Biochemist: How does a small protein grip a surface where greasy leucines and isoleucines sit beside charged and polar groups that need partners once water is pushed aside? That is the problem posed by a mostly helical site on a bacterial DinB-like domain-containing protein.

The target sequence: MTITLKDILKDHVRTMHGIIRKVIDDITEEESMRTIGSSPNHIKWQTGHLVFAAMLAGGALGAEMHPPEGWDKLFGRGAEPPDKQKHFPPMAQLRAQLYDFQAQIVSQIESVAEDRLTTRRQISGTWEDTPLNAVLFLCGHDFYHCGQIAMIRHDLGRERSFG

The starting minibinder: MLSDFFILFLFILKGFISKVENGFLNDSTAKSYLRRMKIAWEKAVEEYAEETGADPEEVKEIFRKYVLNVFEPNRELVEEVLDEIEEEED

Structural biologist: The complexes are computer models, and every binding outcome is predicted from them, not measured. Each round makes swaps in the best binder so far, the incumbent, and is judged against it.

Biochemist: What do L2A and F6V do?

Structural biologist: The pair is predicted to bind more weakly, so the starting design stays. Binder L2, in the opening loop, rests against target I8, D11 and H12, with a backbone hydrogen bond to T15. Binder F6, in helix 1, grazes target I8. Shrinking both probably sacrifices nonpolar surface, but the variant cannot be placed reliably, so its contacts are unknown.

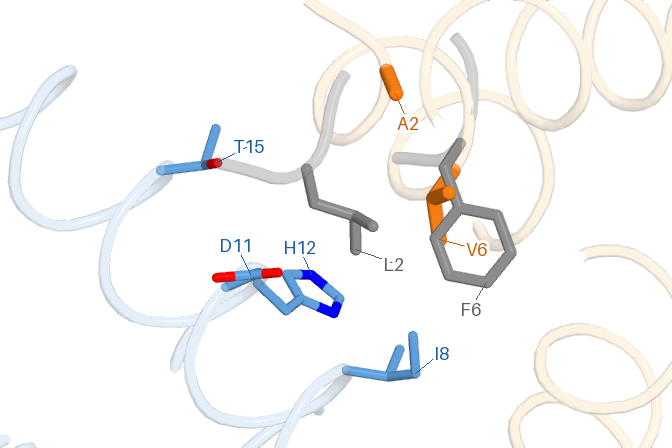
L2A and F6V beside target I8, D11, H12 and T15, with old side chains gray, new ones orange and target residues blue. The close-ups each come from a single predicted structure, whose polar contacts are dashed; the text counts only contacts that most of the models share.

Biochemist: What about L10M, Y48F and E58Q?

Structural biologist: That variant is predicted to bind far more weakly and is dropped. Binder Y48, in helix 2, hydrogen-bonds to target D11, which phenylalanine's ring cannot do. Binder E58, in helix 3, hydrogen-bonds to target T2, while binder L10 only brushes target H12. The missing hydroxyl is a suspect, but three swaps and no dependable model leave the blame open.

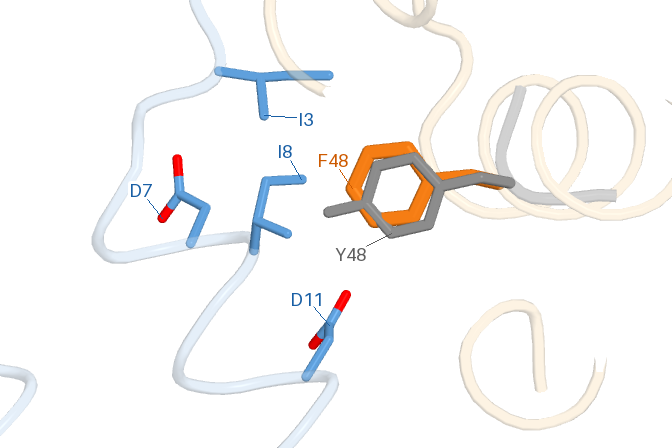
Y48F beside target I3, D7, I8 and D11.

Biochemist: And M1D with L2A?

Structural biologist: Predicted binding is far weaker, and neither is kept. Binder M1 lies against target R14 and T15. Aspartate might seem to suit the arginine, but these swaps strip two large nonpolar side chains from the loop and may bring negative charge near target D11. No trustworthy arrangement emerges to check that.

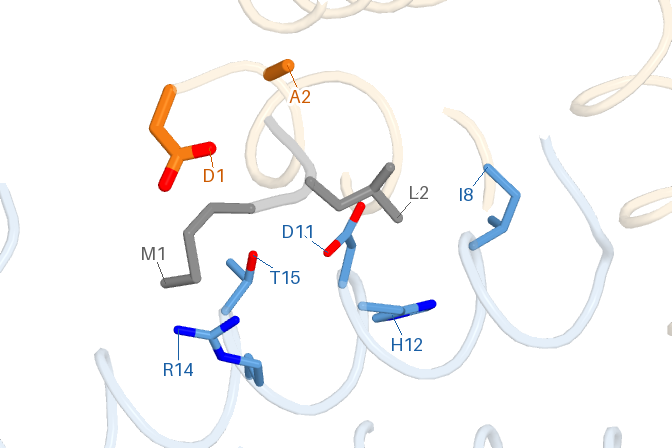
M1D and L2A beside target I8, D11, H12, R14 and T15.

Biochemist: How do F6W, E58D and Y66E fare?

Structural biologist: They too are predicted to bind far more weakly, leaving the incumbent in place. Binder Y66, in helix 3, nestles among target L5, I8, L9, L132 and L136 and hydrogen-bonds to H12. Glutamate probably suits that greasy patch poorly. The bulkier ring at 6 and shorter acid at 58 could contribute, and the variant's placement is uncertain.

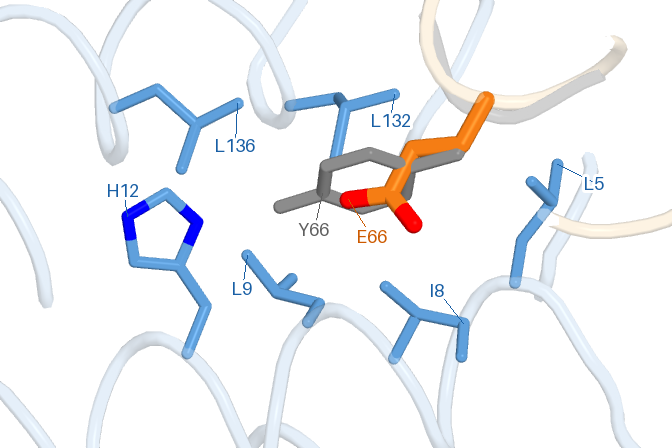
Y66E beside target L5, I8, L9, H12, L132 and L136.

Biochemist: What does D4Y do?

Structural biologist: It is predicted to bind more tightly and becomes the incumbent. Binder D4, in helix 1, has no consistent target contact. Tyrosine reaches target T15 and I19 and hydrogen-bonds to K22. The gain plausibly comes from a ring that covers nonpolar surface while its polar tip meets the lysine.

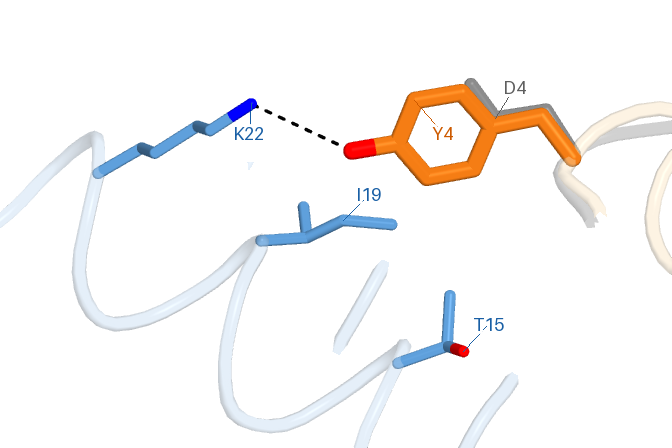
D4Y beside target T15, I19 and K22.

Biochemist: And V70R on top of that?

Structural biologist: Predicted binding is about the same, so valine stays. In helix 3, binder V70 touches target L132 and L136. Arginine keeps L136 and exchanges L132 for a hydrogen bond to target N133, while binder A54 settles against target I3. Gains and losses may cancel.

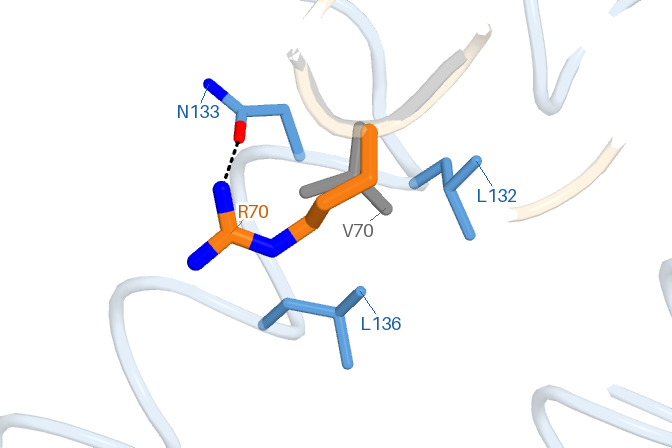
V70R beside target L132, N133 and L136.

Biochemist: What comes of I62T, Y66M and N69V?

Structural biologist: The trio is predicted to bind far more weakly and is discarded. Along helix 3, binder I62 covers target I3, T4 and I8, and binder N69 meets target L132. Methionine at 66 stays greasy but gives up the ring and the hydrogen bond to target H12. That may matter, though nothing isolates it and the new contacts are unresolved.

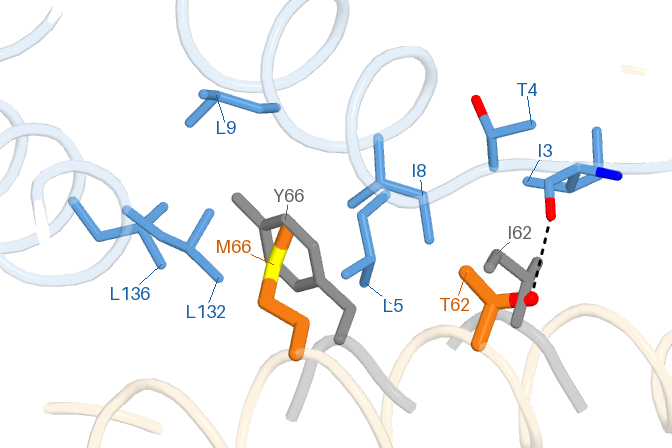
Y66M and I62T beside target I3, T4, L5, I8, L9, L132 and L136.

Biochemist: How about Y48V, Y66F and V70E?

Structural biologist: Again predicted binding is far weaker, and the incumbent stands. Both tyrosine hydroxyls disappear, removing partners for target D11 and H12, while a charge replaces the valine beside target L132 and L136. Any of these could hurt, and the modelled complex is too uncertain to say which.

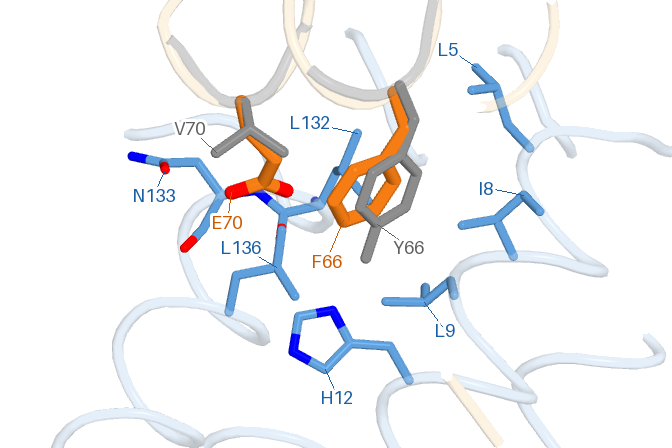
Y66F and V70E beside target L5, I8, L9, H12, L132, N133 and L136.

Biochemist: What happens with A54W?

Structural biologist: Predicted binding hardly changes, so alanine remains. From a binder loop, A54 just skims target I3. Tryptophan spreads over target M1, T2 and I3, but binder Y48 loses its contact with I3. The larger ring may redistribute packing without improving it.

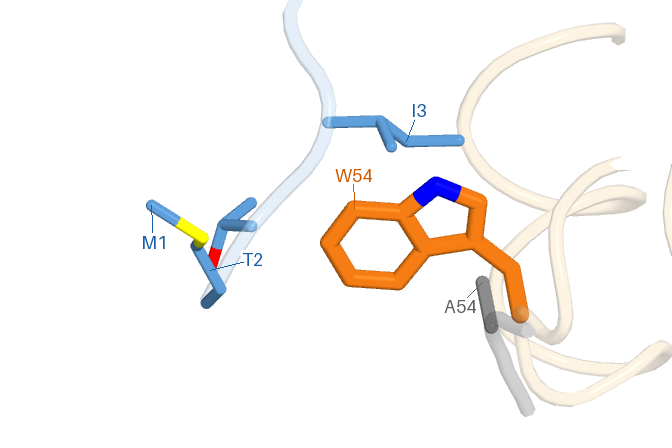
A54W beside target M1, T2 and I3.

Biochemist: And the binder's M1F?

Structural biologist: It is predicted to bind about as tightly and is not adopted. Phenylalanine leans on target R14 and T15 just as methionine does, suggesting that either nonpolar side chain serves.

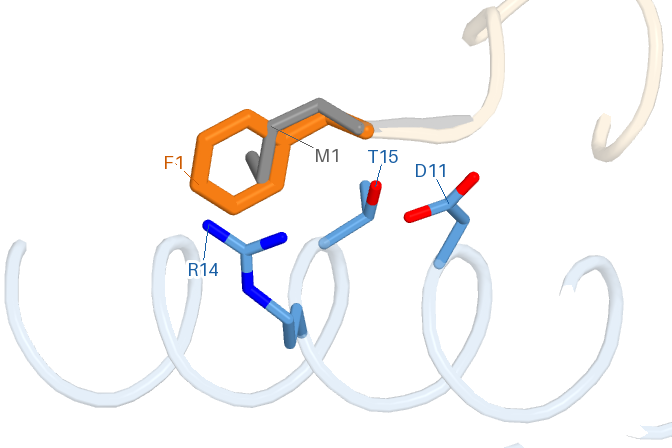
M1F beside target D11, R14 and T15.

Biochemist: What about a round with S28E and N69F?

Structural biologist: This variant is predicted to bind more tightly, and both swaps carry forward. Binder N69 touches only target L132, whereas phenylalanine also reaches T118 and T130, although binder Y66 lets go of L132. Position 28, in helix 2, has no lasting target contact before or after. The ring's wider coverage is the likelier cause, but the swaps are not separated.

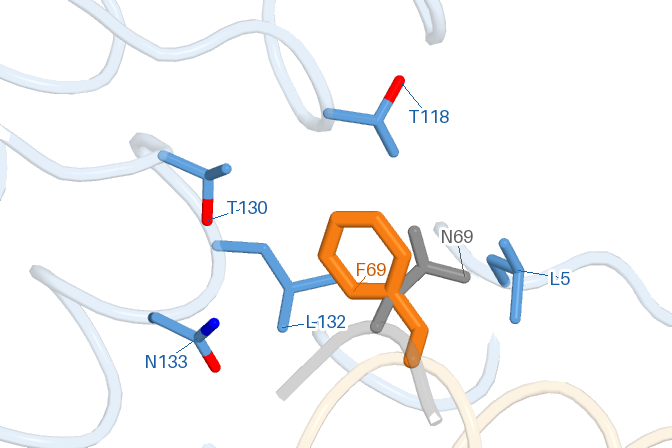
N69F beside target L5, T118, T130, L132 and N133.

Biochemist: How do Y4L and F69T compare?

Structural biologist: They are predicted to bind more weakly, so both rings stay. Leucine at 4 only grazes target T15 and I19 and loses the hydrogen bond to K22. Threonine at 69 keeps target L132 but misses T118 and T130. Both losses fit a need for reach, though their shares are unknown.

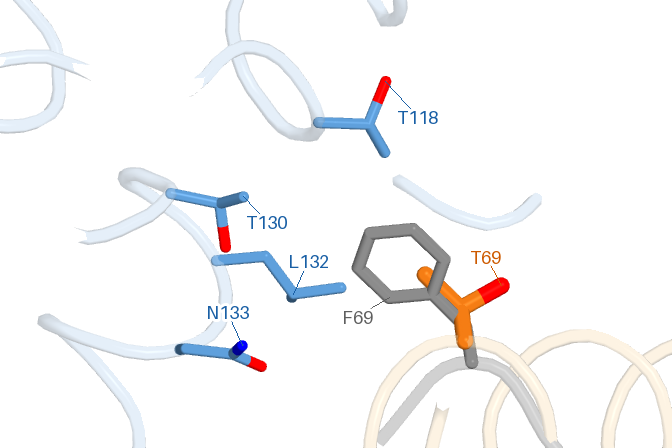
F69T beside target T118, T130, L132 and N133.

Biochemist: What do S3L, K14E and I62G do?

Structural biologist: Together they are predicted to bind more tightly, giving a new incumbent. Binder S3 has no regular partner, but leucine there lies against target D11 and H12. Binder position 14 stays out of steady contact. Glycine at 62 surrenders most of isoleucine's packing on target I3, T4, L5 and I8.

Nearby contacts shift too. Binder M1 leaves target R14 and gains I19 and K22, binder A54 gains target I3, and binder L2 loses target H12 and a backbone hydrogen bond to D11. The repacked opening loop may outweigh the losses, so this is no evidence that glycine itself helps.

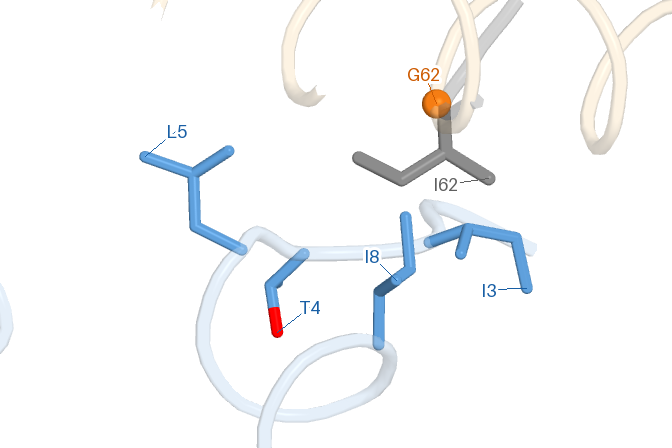
I62G beside target I3, T4, L5 and I8.

Biochemist: And I39K?

Structural biologist: It is predicted to bind far more weakly and is rejected. Binder I39, in helix 2, has no persistent target contact, and the variant has no reliable placement, so contacts don't explain this. Perhaps lysine disturbs the packing of the binder's own helices.

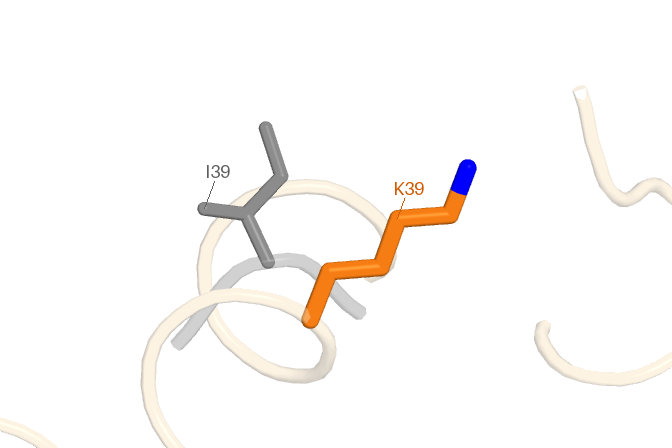
I39K, with no target residue near enough to draw.

Biochemist: What about L2P, E51K and V70R?

Structural biologist: Predicted binding is weaker, so none is kept. Proline, which has no backbone NH, loses binder L2's hydrogen bond to target T15 and its contact with D11. Binder L3 takes over that bond, while binder M1 leaves target T15, I19 and K22 for D11. Position 51 stays off the interface, and arginine at 70 retains target L136. Since V70R alone is roughly neutral in an earlier incumbent, the shifted loop is the likelier cause.

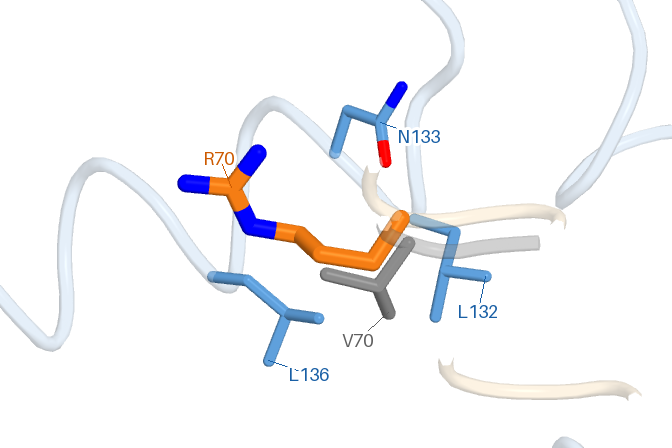
V70R beside target L132, N133 and L136.

Biochemist: How do I7F and F69Q fare?

Structural biologist: The pair is predicted to bind far more weakly and is set aside. Binder I7, in helix 1, fits against target H12 and T15, where a ring might crowd. Glutamine at 69 removes the ring covering target T118, T130 and L132. Without a credible model of this complex, either explanation is tentative.

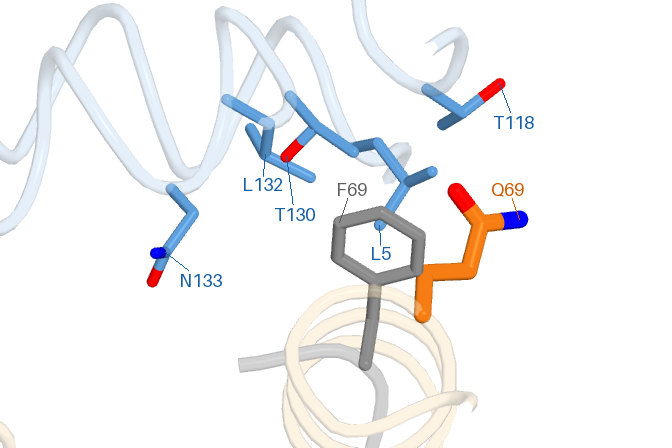
F69Q beside target L5, T118, T130, L132 and N133.

Biochemist: And L2Q, I7T and V70N?

Structural biologist: They are predicted to bind far more weakly, and the incumbent holds. Glutamine at 2 loses target D11 and the backbone bond to T15, which passes to binder L3. Threonine at 7 keeps target H12 but loses T15, and binder M1 again trades target T15, I19 and K22 for D11. Asparagine at 70 adds target L132 and a hydrogen bond to the N133 backbone, apparently too little to compensate.

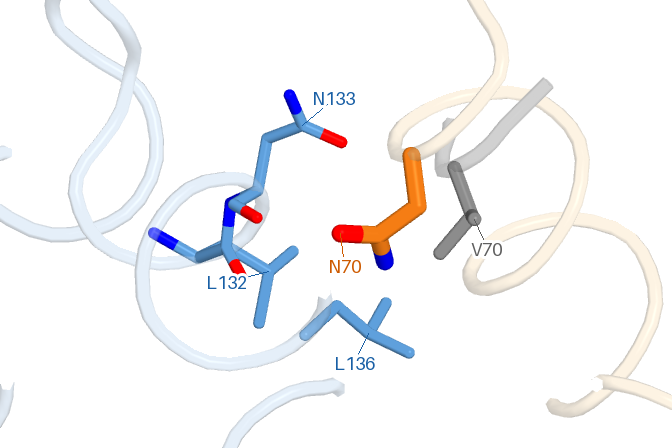
V70N beside target L132, N133 and L136.

Biochemist: Which design comes out best overall?

Structural biologist: The one carrying S3L, D4Y, K14E, S28E, I62G and N69F. It is predicted to bind far more tightly than the start, with a confidently modelled interface.

Its sequence: MLLYFFILFLFILEGFISKVENGFLNDETAKSYLRRMKIAWEKAVEEYAEETGADPEEVKEGFRKYVLFVFEPNRELVEEVLDEIEEEED

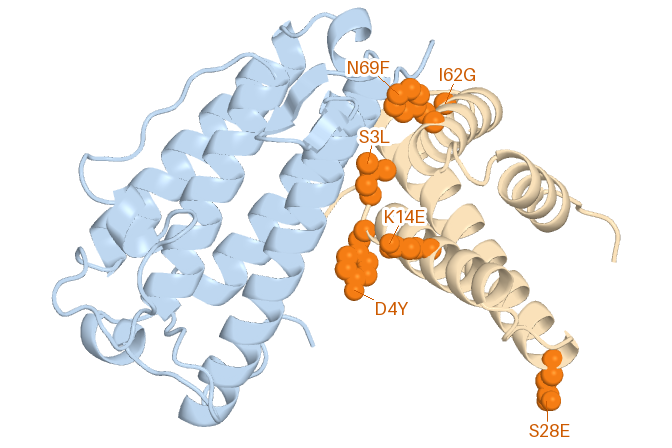
The final complex, with the target pale blue, the binder pale orange and side chains that differ from the start as orange spheres.

Biochemist: So what does this target want from a binder?

Structural biologist: The predictions favor broad nonpolar contact with a few well-placed hydrogen bonds. Tyrosine supplies both: binder Y4 pairs with target K22, binder Y48 with target D11, and binder Y66 with target H12. Only Y4's benefit is isolated by a single swap.

They also favor an aromatic ring at binder 69, spanning target T118, T130 and L132, and nonpolar side chains at binder 1, 2, 3 and 7 along the target helix from D11 to K22. Position 2 should keep a backbone able to bond to target T15. Tryptophan at 54 or arginine at 70 brings no clear predicted gain, and glycine at 62 is tolerated alongside its companion swaps.

Judging mostly from combined swaps, avoid shrinking the opening loop's nonpolar residues or making them polar, putting proline at 2, stripping the tyrosine hydroxyls, or placing charge at 66. Keep lysine out of position 39 as well, even though it lies outside the interface.